User: This site on the bacterial ribonuclease VapC sets a nonpolar, partly aromatic surface beside arginines and glutamates. How does a binder cover the one while accommodating the others?

Target: MTVFADSNVLVYAASGRPADAAKAVRARQIVREEKVVISFQVLQEFYANAVHPRKLALTRAQAAAYCRAWLAFPVAPLGAGTFVRTLETAMRYRISHWDAAILAAALESGCRIVYSEDLNHGQDYGGVRVENPFRSS

Starting minibinder: MSEKDKLYEAAEEKLRKIVEEMWKKEGGDPDEAVYEVAKEYGVRPGYLLFFVARYVVELSKASQ

Here is the predicted structure of the unmutated complex.
Amino acid sequence: MTVFADSNVLVYAASGRPADAAKAVRARQIVREEKVVISFQVLQEFYANAVHPRKLALTRAQAAAYCRAWLAFPVAPLGAGTFVRTLETAMRYRISHWDAAILAAALESGCRIVYSEDLNHGQDYGGVRVENPFRSS
Amino acid sequence: MSEKDKLYEAAEEKLRKIVEEMWKKEGGDPDEAVYEVAKEYGVRPGYLLFFVARYVVELSKASQ
């Protein structure tokens, strides 16, 4: 199945933190088994969390190595059209600009599902459904 | 376990050995090995690049 992944999926996949262990296993399974699509915003958010001392606390070299790995996955293109869709999505659903940008990138990549812990599970945003893969079912 | 899962596990095991050898010698480019292993086992190189990046982090913490 092809899914769009929000940055928190990538962060959990890379996490060695004991508190993240169950979510890390699930995130690594997603990255292995699904056709995962991401965006440039997702990469930037991943990097910020990767080097953050209260998050993954990785060195810049380690975080960059992860980003080079993520760049081997399909990355949604950025363009003026993506930005316009972001503005429209944020206004229509009354969500943050950054959340709307994730949904816009997913739509433009042809994804119908976004995996994210932070967006509302089960919500449909104009043909893209958000699922939290870390919920107990 | 699915047949695809077995292929990924075999590829991971082979890469662990290669990366450990490179780590001991303080040399080599693990990305080149990843693409060769991915082709050998018929699995996606992006996942294996991610796996190697994670394993190198694990090795660096264990060597303290």

Model: Mutations in the binder let us compare ways of doing so. All structures and outcomes here are computed, not measured, and reflect how a model judges each variant's interface.

User: Binder F50 rests against target A13, R28, Y66 and W70, A53 against A65 and Y66, and R54 against R28 and Y66. What does F50→Y + A53→W + R54→W do?

Model: It comes out far behind the start in the prediction, with no reliable placement. Three enlarged side chains may overcrowd this helix face.

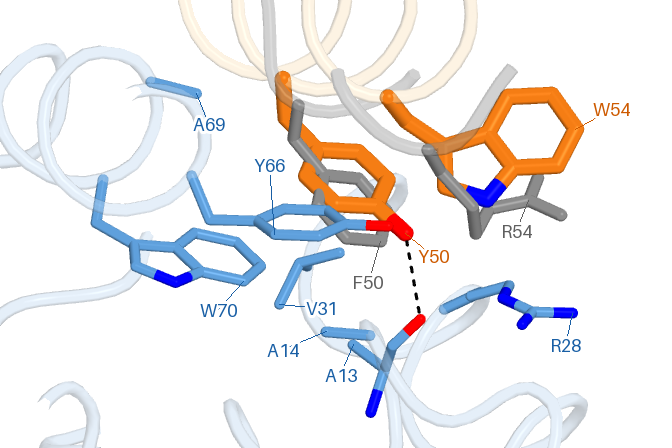
F50→Y and R54→W near target R28, Y66 and W70, with old side chains gray, new ones orange and target residues blue. The close-ups each come from a single predicted structure, whose polar contacts are dashed; the description keeps to bonds found in a majority of the models.

User: And R44→Y + R54→L + V57→L? Binder loop residue R44 hydrogen-bonds to the backbone of target V31 and R32, while V57 meets target L58 and Q62.

Model: The prediction puts it far behind. Its docking is uncertain, so no single mutation can be blamed.

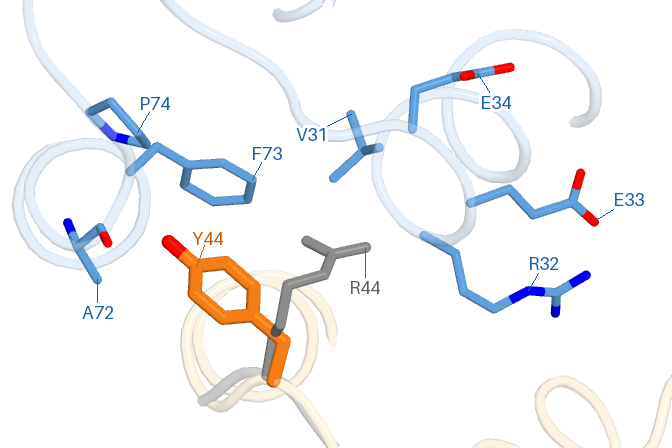
R44→Y, overlaid on the earlier pose, near target V31, R32 and F73.

User: What about K4→R + R44→M + Y47→D? K4 has no stable contact, and Y47 lies on target V31 and R32.

Model: This design also lands far behind, without a dependable pose. Replacing a ring with a carboxylate beside valine plausibly costs nonpolar packing.

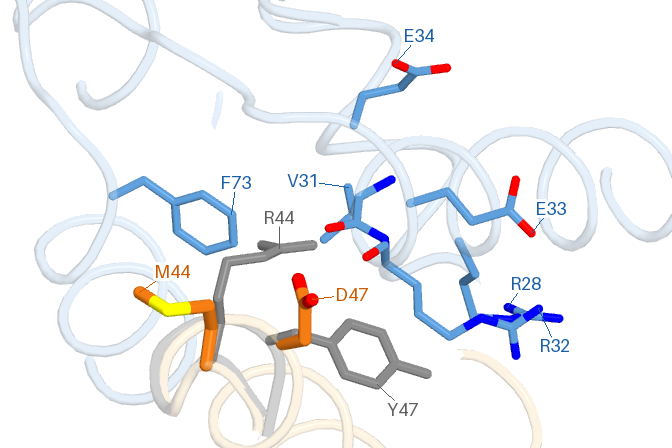
R44→M and Y47→D, overlaid on the earlier pose, near target V31 and R32.

User: Binder L49 touches target A69. How does L49→I + F50→L + R54→Q fare?

Model: Far behind in the prediction, with no convincing fit. Reshaping adjacent hydrophobic residues may spoil their match to the surface.

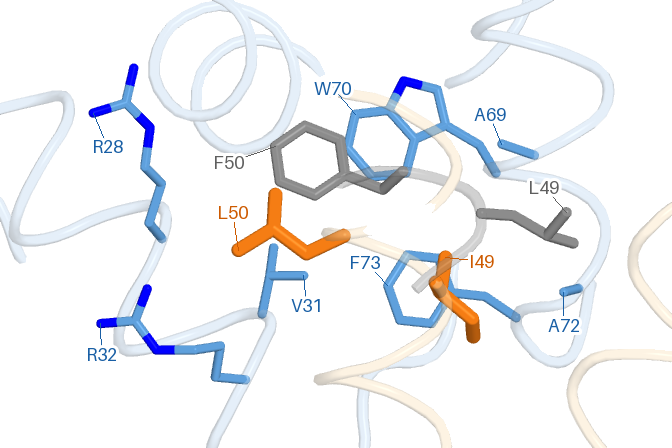
F50→L and L49→I near target A69, W70 and F73.

User: And Y47→F + F50→L + R54→A, along the face covering target V31, W70 and R28?

Model: It comes out far behind, though it still docks. F47 keeps the old contacts, but L50 leaves target A13 and R28 for A69 and F73, and A54 only grazes Y66. The smaller side chains probably leave the area around R28 underfilled.

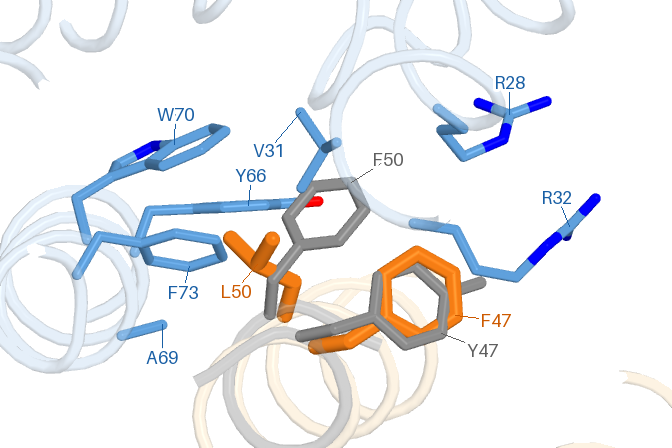
F50→L and Y47→F near target V31, R32, Y66 and W70.

User: What of K4→N + R44→Y + A53→G, which includes the alanine facing target A65 and Y66?

Model: It falls far behind, and the model cannot settle on a placement. Glycine removes a packing methyl and may loosen the helix, though its effect is not isolated.

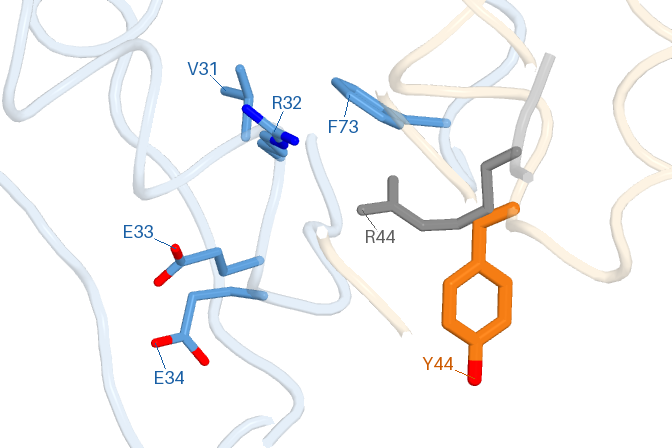
R44→Y near target V31, R32 and E33.

User: Binder Y8 leans on target R32, and D31 brushes target R68. What happens with Y8→M + D31→F + Y47→K?

Model: The design comes out behind in the prediction. The binder shifts: M8 loses steady contact, F31 meets target A65 and R68, and K47 pairs with target E33 but leaves V31. Binder D29 also pairs with R68. The new salt bridges apparently cannot make up for the two tyrosines.

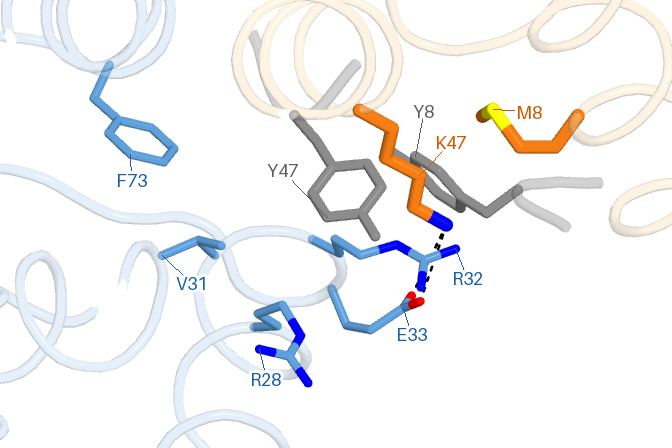
Y47→K and Y8→M near target V31, R32 and E33.

User: What about A53→V alone, against target A65 and Y66?

Model: It comes out ahead in the prediction and becomes the working design. Valine touches the same residues, probably filling the space between the helices more snugly with its two extra carbons.

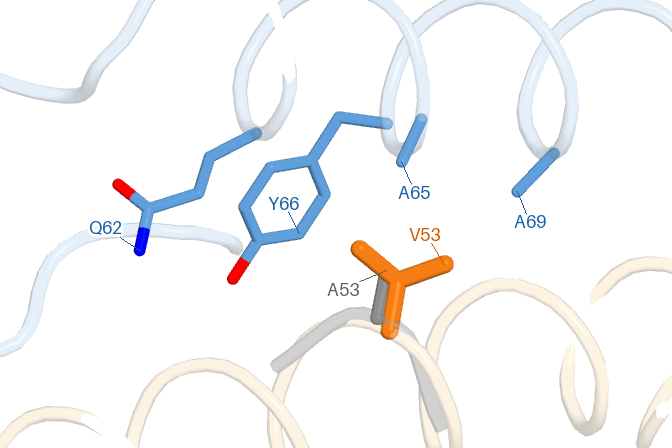
A53→V near target A65 and Y66.

User: And S63→A, at a position without a lasting target contact?

Model: The prediction is about level, so S63 stays. Alanine makes no steady contact either, and binder S60 loses its hydrogen bond to target Q62 at little apparent cost.

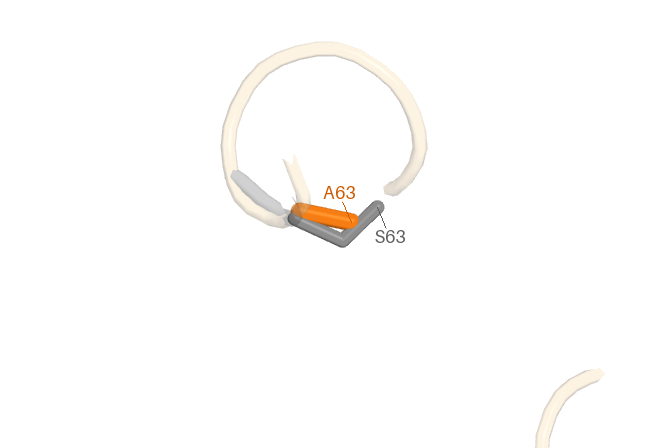
S63→A, with no target residue near enough to show.

User: Binder E9 has no steady partner, G46 skims target A69, A72 and F73, and R54 sits near the like-charged target R28. What does E9→N + G46→A + R54→N do?

Model: This one moves ahead, and all three mutations join the working design. N9 hydrogen-bonds to target R32, A46 nestles against A72 and F73, and N54 touches and hydrogen-bonds to Y66. Binder E12 also gains a salt bridge to target R32, R44 reaches the backbone of E33, and F50 reaches V31. Reduced repulsion and closer packing could both contribute.

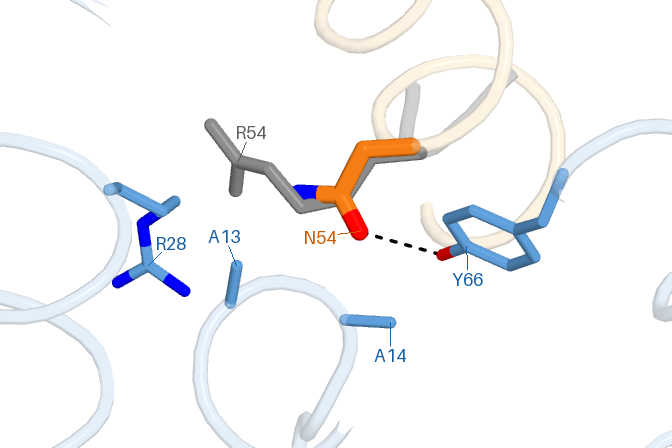
R54→N near target R28 and Y66.

User: What about E12→Q + L49→M + F50→Q, changing that salt-bridging glutamate and the residues over target A69 and W70?

Model: It drops far behind the working design and has no trustworthy pose. Burying a polar amide in place of phenylalanine is a likely cost, perhaps compounded by the lost charge pair.

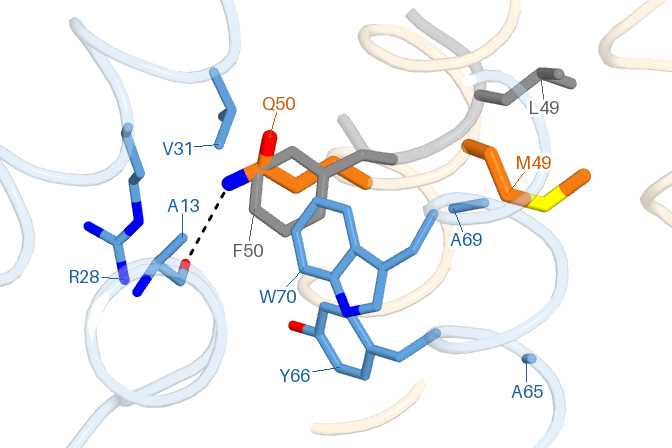
F50→Q and L49→M near target A13, Y66, A69 and W70.

User: Binder M22 makes no consistent contact with the target. Does M22→A matter?

Model: It comes out behind in the prediction. A22 has no steady contact either, so the interface offers no explanation; methionine may support the binder's own fold.

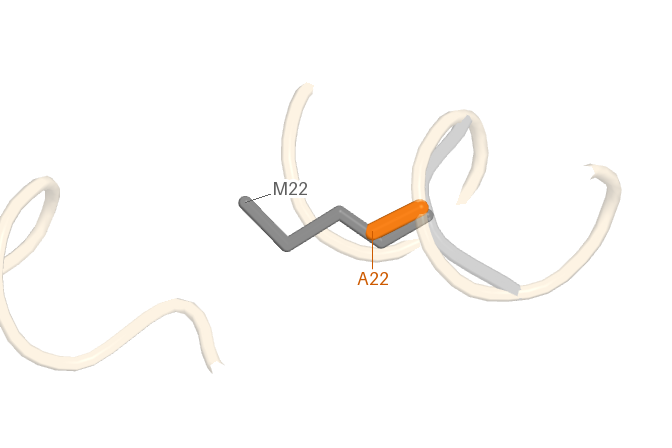
M22→A, with no target residue near enough to show.

User: And D5→Q + E21→K + D29→P? D5 pairs with target R32 but lies near E33, while the other two have no stable target partners.

Model: The prediction places it ahead, and all three are carried forward. Q5 hydrogen-bonds to target E33, while binder S60 loses its bond to Q62. A neutral amide may suit this mixed-charge edge, although K21 or the loop proline could help through the fold.

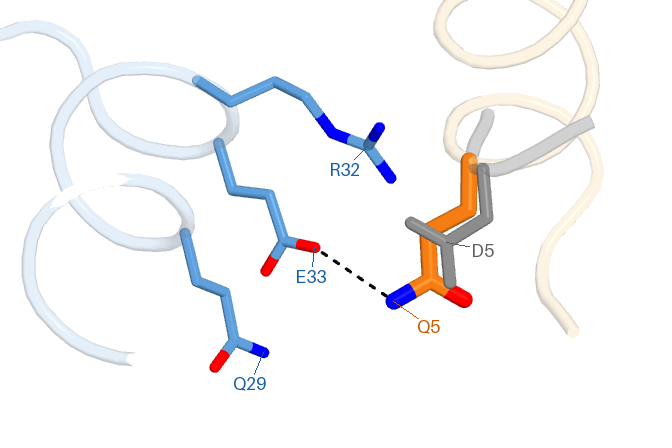
D5→Q near target Q29, R32 and E33.

User: Binder R44 now hydrogen-bonds to the backbone of target R32, E33 and E34. What does R44→S do?

Model: It comes out roughly even, and the working design keeps R44. Serine holds no steady contact, which suggests those bonds add little here.

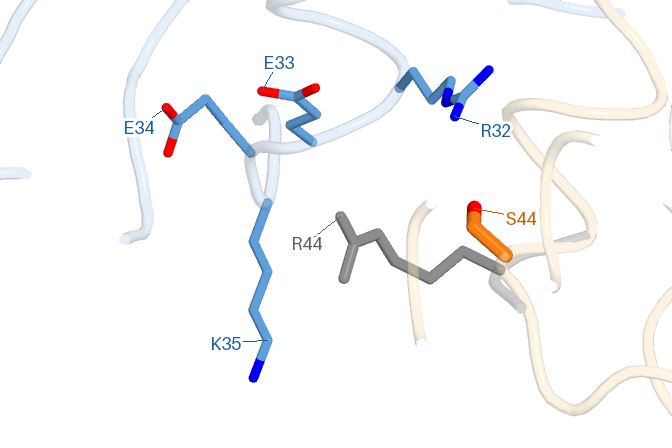
R44→S near target R32, E33 and E34.

User: How about Q5→N + F50→N + N54→D, at the residues meeting target E33, W70 and Y66, respectively?

Model: That design trails far behind in the prediction, with no secure placement. N50 probably cannot fill the nonpolar pocket, though the other mutations may share the blame.

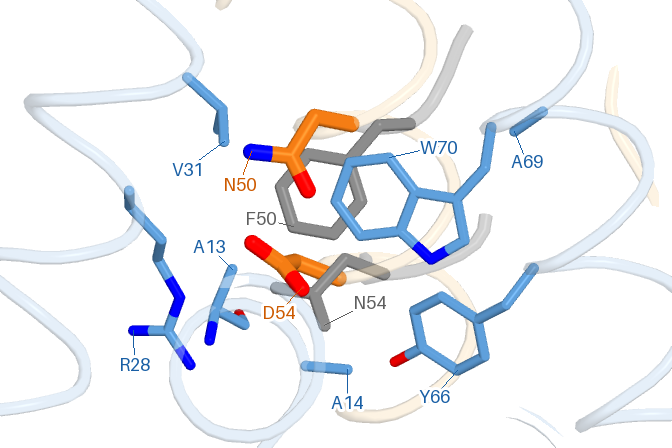
F50→N and N54→D, overlaid on the earlier pose, near target R28, Y66 and W70.

User: And A46→R + Y47→H + V57→R? A46 touches target A72 and F73, Y47 covers V31 and R32, and V57 now meets Q62 and Y66.

Model: It comes out far behind, its position unresolved. Long, charged arginines likely fit poorly where compact nonpolar residues sit.

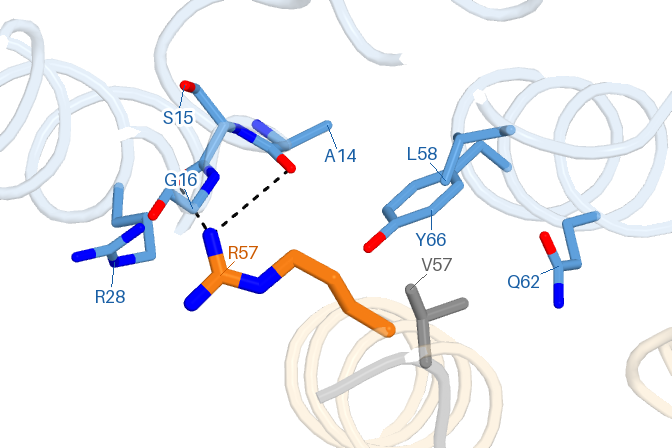
V57→R near target L58, Q62 and Y66.

User: Which design is best overall?

Model: The working design, carrying D5→Q + E9→N + E21→K + D29→P + G46→A + A53→V + R54→N. It comes out far ahead of the start in the prediction, with a confidently modelled interface.

Sequence: MSEKQKLYNAAEEKLRKIVEKMWKKEGGPPDEAVYEVAKEYGVRPAYLLFFVVNYVVELSKASQ

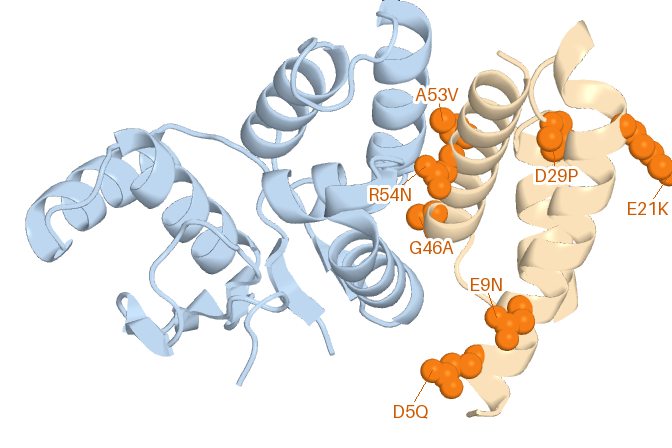
The final complex, with the target pale blue, the binder pale orange and side chains that differ from the start as orange spheres.

User: So what does this target want from a binder?

Model: The predictions favor a nonpolar helix face built around F50, which sits among target A13, R28, V31, Y66 and W70. Beside it, aromatic Y47 covers target V31 and R32, and L49 covers A69. Compact side chains complete the face: alanine at 46 and valines at 53 and 57, with only V53's benefit shown in isolation.

Around the edge, they favor neutral amides at binder positions 5, 9 and 54, bonding to target E33, R32 and Y66, with binder Y8 and E12 also holding R32. Position 44 tolerates serine, while M22 is worth keeping despite lying outside the interface.

They disfavor designs that replace F50, crowd this face with tryptophans or put charges at its nonpolar positions, although those warnings all come from combined mutations.